Interviewer: What is the target?

Designer: A polyketide cyclase from Frankia. The site is a strand with nearby helices and loops, and our binder is a 94-residue minibinder. Every structure here is predicted, and every binding outcome is inferred from those models rather than measured.

Interviewer: The target sequence is: MNSETAILVEDITTRVQRAIRVGDYPAIVGLHGERTLILSDYDYLTNWVTSLDFEIRAAAKAQVNTTHRWVFAVAQVWHDDGDTIQARPLFTGPLQPGETETIHWMSCDADDGIDYGRVQFARRPDGEPVFDDAEYFACPMDAGNRLPGAAMHRLLTAGIPDLATAIQQRPRMAAINNPG

The starting binder is: SNSDNPSGVESIEIELPGDDTVVEIEGSFSKKTFPNLAKVIYRELQDVLSDEQLEKIIEFLQDKFDQGLNIALFIIIVIDGELFLAAILSDDSN

The predicted pose of the binder on its target:
């Protein structure tokens, strides 16, 4: 991971931390390309459909911006059962024994590829979050899980020539929410 | 939209850095959500805009909400240091 990507990881995870300190849980993406863009979605953690909608919109913005580096970050719930680490969105249920709150981040750089990491945090008795230092690892998460940023990455790498037009032609996400 | 969303914010887009700055804030904003919306604006833009610019933004929004207007999209544009503000109103203006 190059220094420019590390700076962007720090910036985006800091923005997520600021939001969490006041009880907000946006997904935040930073894009470096023709311009620097920061996209925050406060509906991301409502359900799987709103999560996907944001990642599609972020991919469209990244394509128009000719983006060569991006970082996607959002809070998740992590469970370490000794053999594997599993991640789930906060909206799937309250914390269970053995689960921790964690900021998940994913970076993609045109030269250095994909990196993953986290910022673990715990809460004081009054609810105030205390954040650990960022952890960096190149371990791919389980492909069967819906990792934050994975849909964005797939859309950008699939070579869709006009994501903005494709998004405008899709049905509204409200219709998809009915089956879930 | 979400009854548990006290700020009314659904999304924010910030274009940085450059001669021009564009911020778009989408959501459901009213007098009720305004105190929390103001906190989000300060938090998201404190490193982008000056304190003077932020104060003008809050005054603009306060004036719209004092008129009983509701906002669906708020746009902040800075061109050559000049601040321009626009609000796209909701149909639920009360």

How do they meet?

Designer: The binder's first strand pairs with the backbone from target T36 to Y42, while its first helix lies against target R15, R18 and V22. Each design makes substitutions in the parent, the best binder so far.

Interviewer: Should I expect E10R/I12V/L16I/R43A to leave binding intact, or change it?

Designer: Expect a large change for the worse. In the parent, E10, I12 and L16 pair with the target backbone, and R43 forms a salt bridge with target D24. This design has no reliable pose, and I cannot single out a cause.

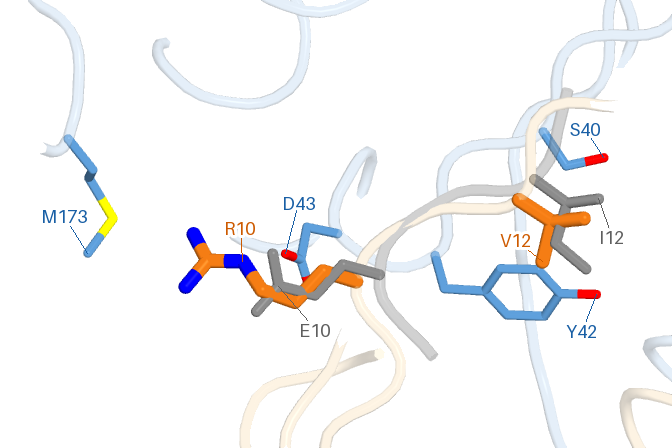
E10R and I12V near target S40, Y42 and D43, with old side chains gray, new ones orange and target residues blue. Each close-up shows one of several predicted models, with close polar atoms joined by dashes; a bond that most other predictions lack is treated as absent in the text.

Interviewer: Would I12T be a gain or a loss?

Designer: A large predicted loss, with no dependable placement. Binder I12 rests against target Y42, and smaller, polar threonine probably suits that aromatic surface poorly.

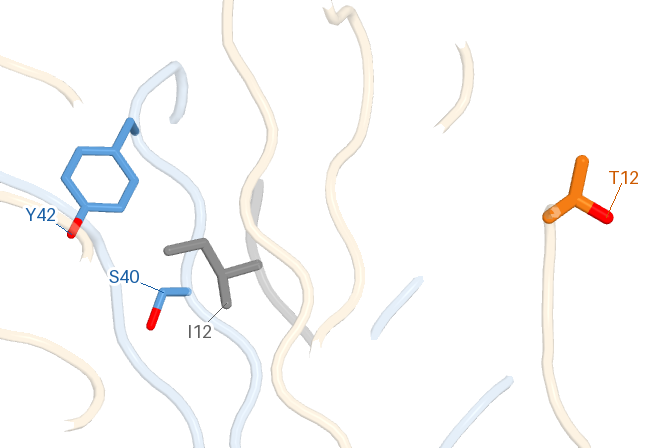
I12T overlaid on the parent's pose, beside target S40 and Y42.

Interviewer: True or false: E15M/P17A/R43M/E44R binds less well than the parent.

Designer: True, far less well in the prediction, and its pose is uncertain. It removes the side chains bridging to target R35, D24 and R15, and binder R44 may also repel target R15.

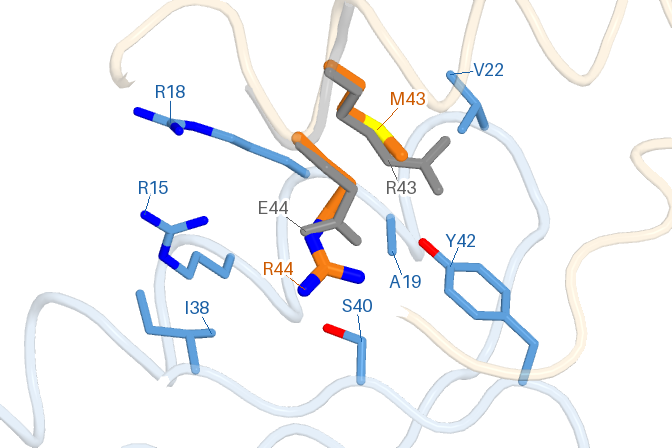
R43M and E44R overlaid on the parent's pose, near target R15, R18 and Y42.

Interviewer: Does E10R alone reduce the binder's hold?

Designer: No, the predicted hold becomes much firmer. Binder E10 sits near another acid, target D43. Arginine turns that likely repulsion into a salt bridge and keeps the backbone bond to target Y42. Binder E44 also gains a hydrogen bond to target S40. This becomes the parent.

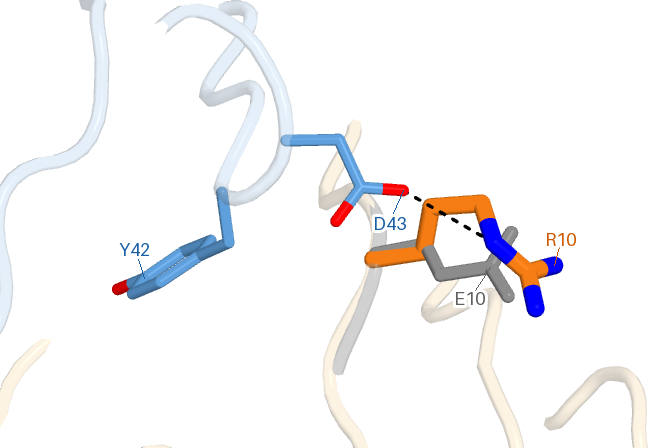
E10R beside target Y42 and D43.

Interviewer: Should I expect L89P to change binding?

Designer: Expect it to stay about the same. Neither residue makes lasting target contact from the binder's fourth strand. The parent stays.

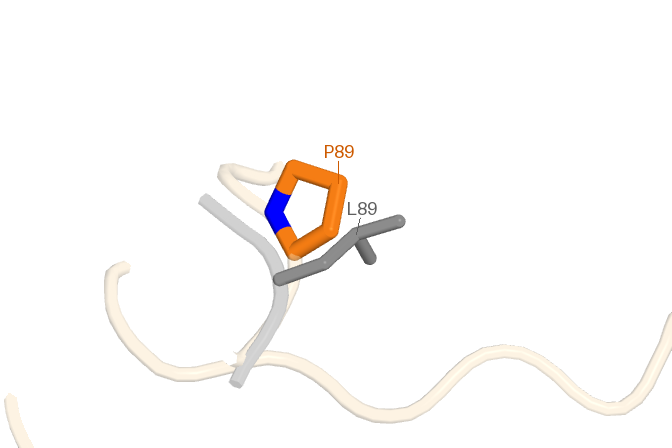
L89P, with no target residue close enough to draw.

Interviewer: Is V9I/R10I/E13M/D47S a gain or a loss?

Designer: A large loss, as modelled. Salt bridges to target D43, K61 and R18 disappear, and the binder sits differently. Its loop position 9 leaves target Y42 and only grazes target D43, D53 and R57.

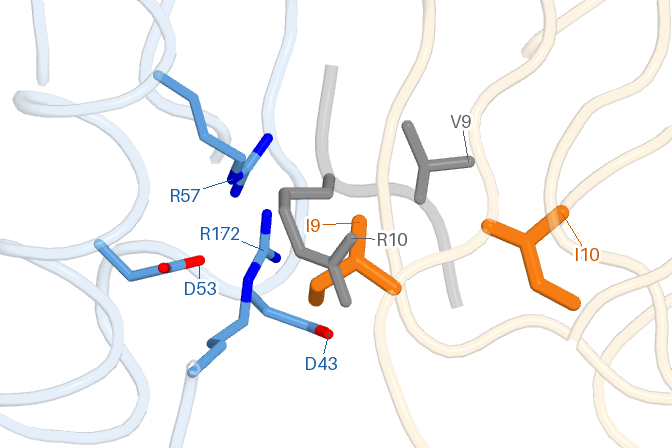
R10I and V9I near target D43, D53 and R57, with the parent overlaid on the new pose.

Interviewer: True or false: R10K/E13D/I14Y/V40L weakens binding.

Designer: True, predicted binding is far weaker. Binder D20 and E44 lose hydrogen bonds to target R35 and S40, respectively. Yet the new side chains bridge to target D41, R57 and K61, hydrogen-bond to its R15 and touch its Y42, so the contacts don't readily explain the drop.

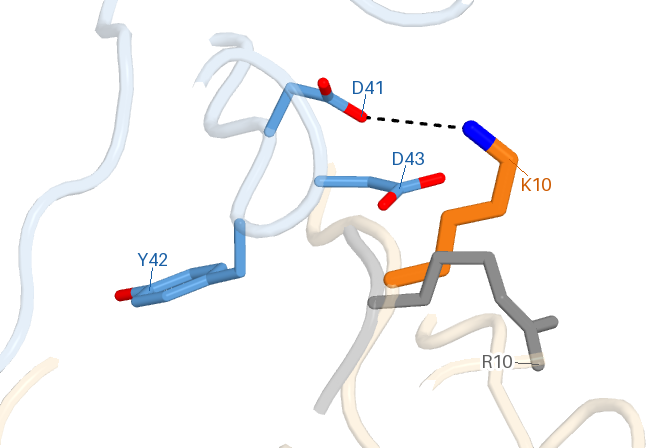
R10K beside target D41, Y42 and D43.

Interviewer: Does R10Y/E15T/L16R/D20N loosen the hold?

Designer: Yes, the computed hold is greatly reduced, with no trustworthy pose. The charges pairing with target D43 and R35 are gone, and arginine replaces a leucine lying against target T36. Any of these could contribute.

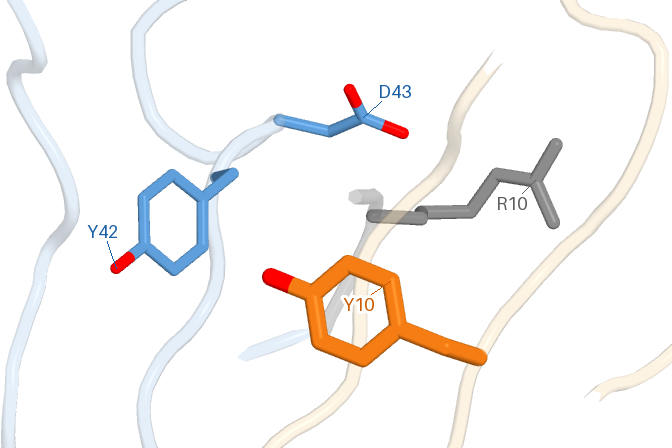
R10Y overlaid on the parent's pose, beside target Y42 and D43.

Interviewer: Should E44F leave binding intact, or change it?

Designer: The prediction changes sharply for the worse, leaving the pose unresolved. From the binder's helix, E44 hydrogen-bonds to target S40 and Y42. Phenylalanine's ring cannot replace those bonds and may crowd the spot.

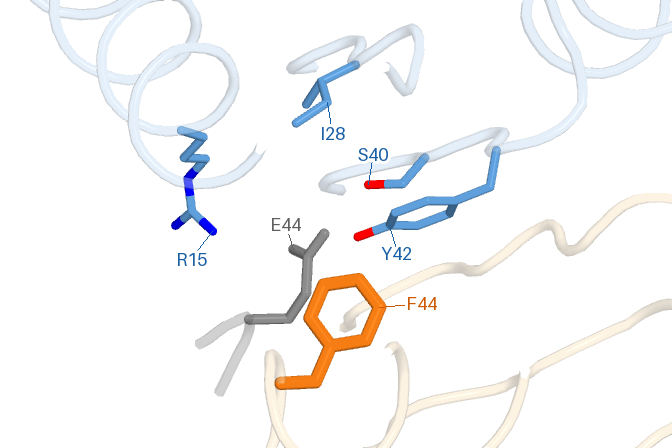
E44F among target R15, I28, S40 and Y42.

Interviewer: Would R10K/E13R/D20A/D47T be a gain or a loss?

Designer: A large computed loss. Backbone bonds to target Y42 and R35 survive, but salt bridges to target D43, K61 and R18 vanish, and binder R13 puts positive charge beside target K61. Backbone bonding alone appears insufficient.

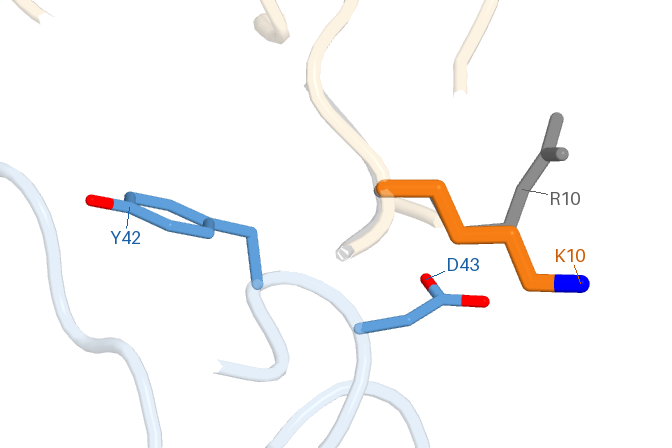
R10K beside target Y42 and D43.

Interviewer: True or false: with P17D, the binder no longer matches the parent.

Designer: False; it is predicted to bind about as well. Proline, at the end of the binder's first strand, only brushes target R35, while aspartate forms a salt bridge with it. Binder D20 loses its backbone hydrogen bond to that arginine, perhaps cancelling the benefit. The parent stays.

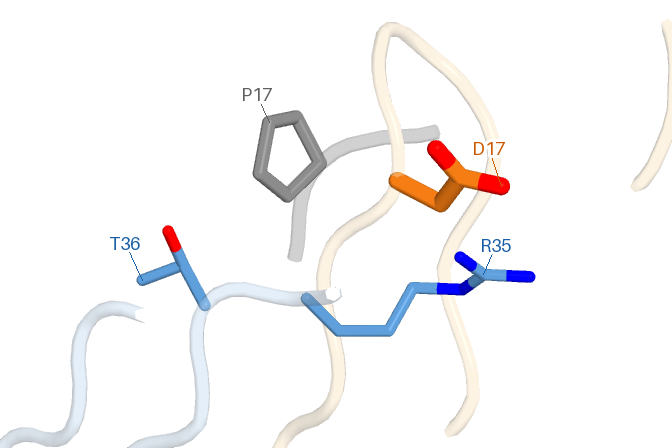
P17D beside target R35 and T36.

Interviewer: Does D47V reduce the hold?

Designer: Yes, the modelled hold falls steeply. Valine cannot keep this loop's salt bridge to target R18. The binder shifts, gaining contacts around target T36 but losing backbone pairing with target S40 and Y42. The acid may therefore help position the whole binder.

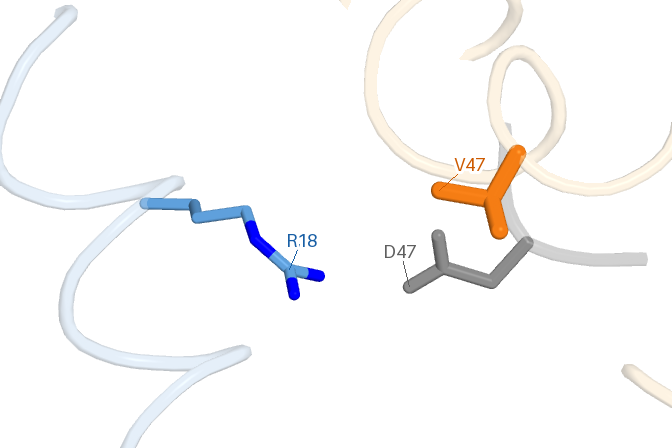
D47V with target R18.

Interviewer: Should I expect E13K/E15I/D20S/E44W to alter binding?

Designer: Expect much worse binding, with no convincing pose. The design strips acids facing target K61 and R35, and puts bulky tryptophan where glutamate bonds to target S40 and Y42. Their separate effects are unknown.

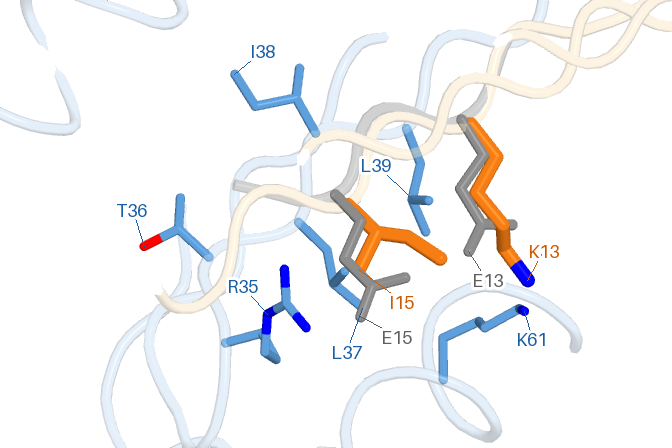
E13K and E15I overlaid on the parent's pose, near target R35, L37, L39 and K61.

Interviewer: Is R43I a gain or a loss?

Designer: A large predicted loss, without a settled pose. Binder R43 lies along target R18, A19 and V22, bridges to its D24 and hydrogen-bonds to its Y42. Isoleucine lacks the polar tip, and its branching may fit poorly.

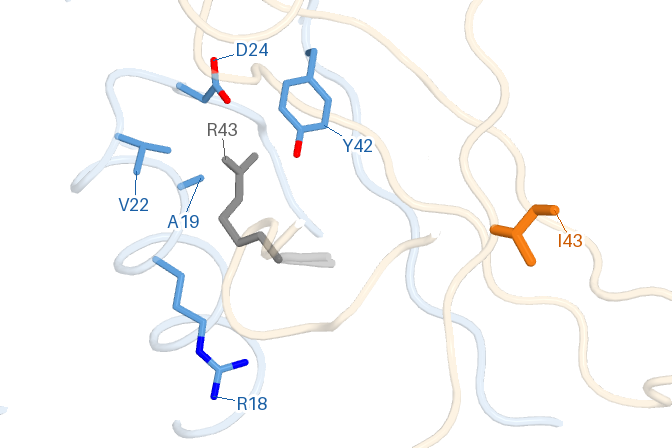
R43I overlaid on the parent's pose, near target R18, V22, D24 and Y42.

Interviewer: True or false: R43F binds less well than the parent.

Designer: True, far less well as computed, and again the placement is uncertain. A rigid, nonpolar ring apparently cannot stand in for arginine's flexible chain and charged tip.

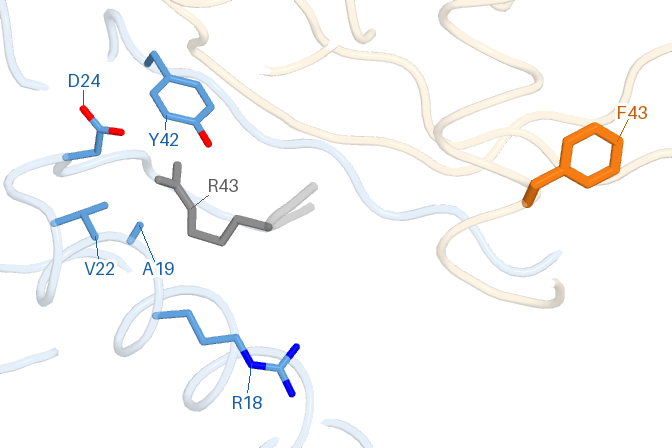
R43F overlaid on the parent's pose, near target R18, V22, D24 and Y42.

Interviewer: Does R43Q weaken the hold?

Designer: Yes, the predicted hold is much weaker. Glutamine keeps contact with target R18, A19 and Y42, but loses target V22 and D24. Binder D20 also loses its bond to target R35. Those losses may outweigh a new contact between binder V40 and target Y42.

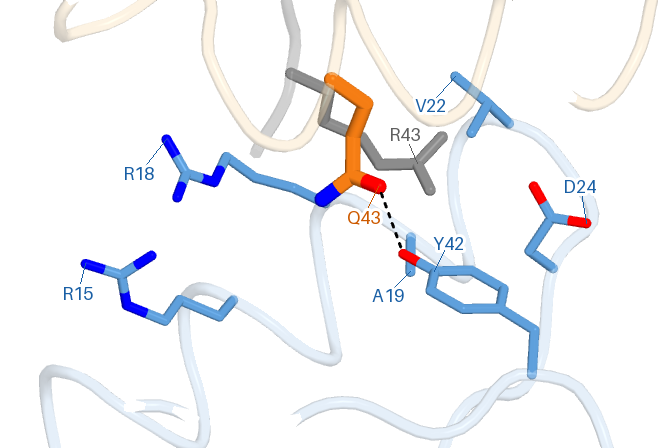
R43Q among target R18, A19, V22, D24 and Y42.

Interviewer: Should I expect E13I to leave binding intact?

Designer: No, expect a large change for the worse. Binder E13 lies against target L39 and bridges to target K61; isoleucine keeps neither contact. The binder shifts, losing backbone bonds to target S40 and Y42, so the charge pair may help align the strands.

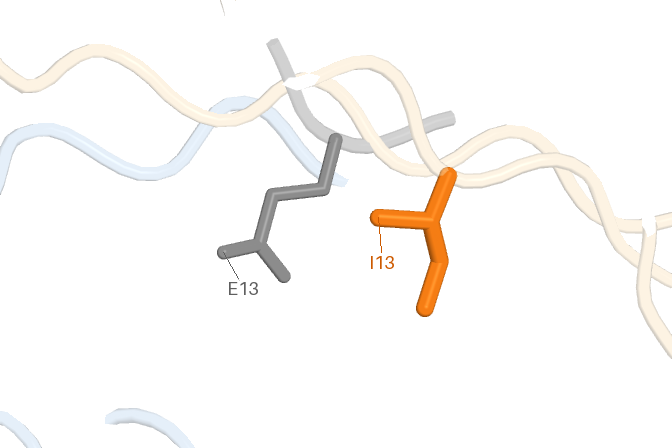
E13I with the parent overlaid on the new pose and no target residue close enough to draw.

Interviewer: Would D4F/P17D/R43A/L89P be a gain or a loss?

Designer: A predicted gain, and all four carry forward. Binder D17 bridges to target R35, while binder F4 and P89 make no lasting target contact. Alanine gives up most of arginine's contacts but touches target R18 and makes a backbone hydrogen bond to it. Binder K39, V40 and Q46 now settle against target V22, Y42 and R18, respectively, although binder R10 loses its salt bridge.

A small side chain may let the helix sit closer. But R43A is never tested alone and also appears in a much poorer design, while P17D and L89P are each about neutral alone. The credit belongs to the combination.

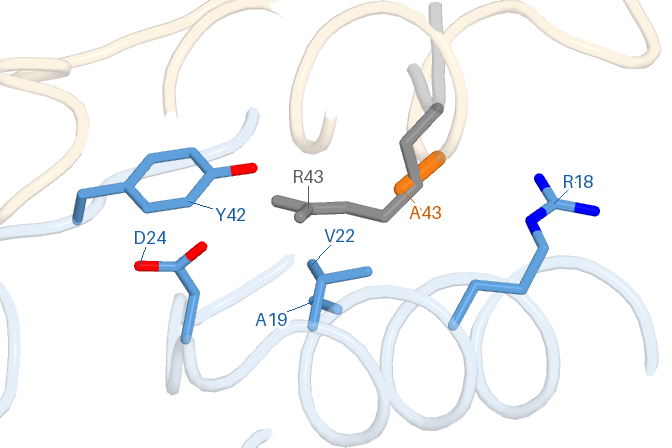
R43A among target R18, A19, V22, D24 and Y42.

Interviewer: Which design is best overall?

Designer: The one carrying D4F/E10R/P17D/R43A/L89P, predicted to bind far better than the start, with a confidently modelled interface: SNSFNPSGVRSIEIELDGDDTVVEIEGSFSKKTFPNLAKVIYAELQDVLSDEQLEKIIEFLQDKFDQGLNIALFIIIVIDGELFLAAIPSDDSN

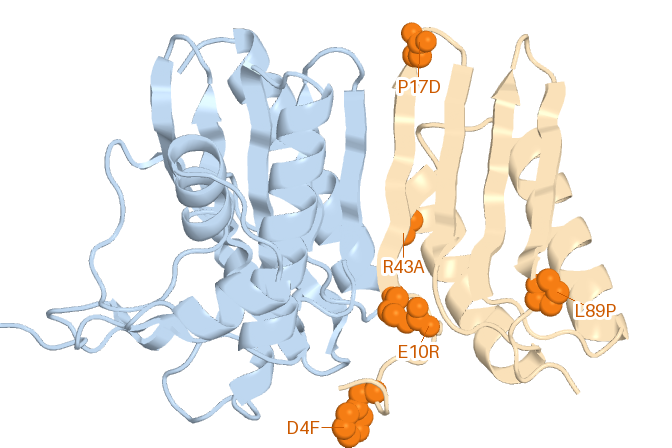
The final complex, with the target pale blue, the binder pale orange and side chains that differ from the start as orange spheres.

Interviewer: What does this target want from a binder?

Designer: The predictions favor a strand whose positions 10, 12, 14 and 16 pair with the backbone of target Y42, S40, I38 and T36. Along it, they favor hydrophobic isoleucine at 12, glutamate at 13 facing target K61, and arginine over glutamate at 10. Since that arginine's salt bridge is absent from the best design, avoiding repulsion with target D43 may matter most. Acids at 15 and 17 complement target R35, though neither has a benefit shown in isolation.

On the binder's helix and following loop, they favor glutamate at 44 for target S40 and Y42, and aspartate at 47 for target R18. Position 43 takes arginine, or alanine in the final combination. Avoid isoleucine, phenylalanine or glutamine there, threonine at 12, and hydrophobic replacements for the acids at 13, 44 and 47.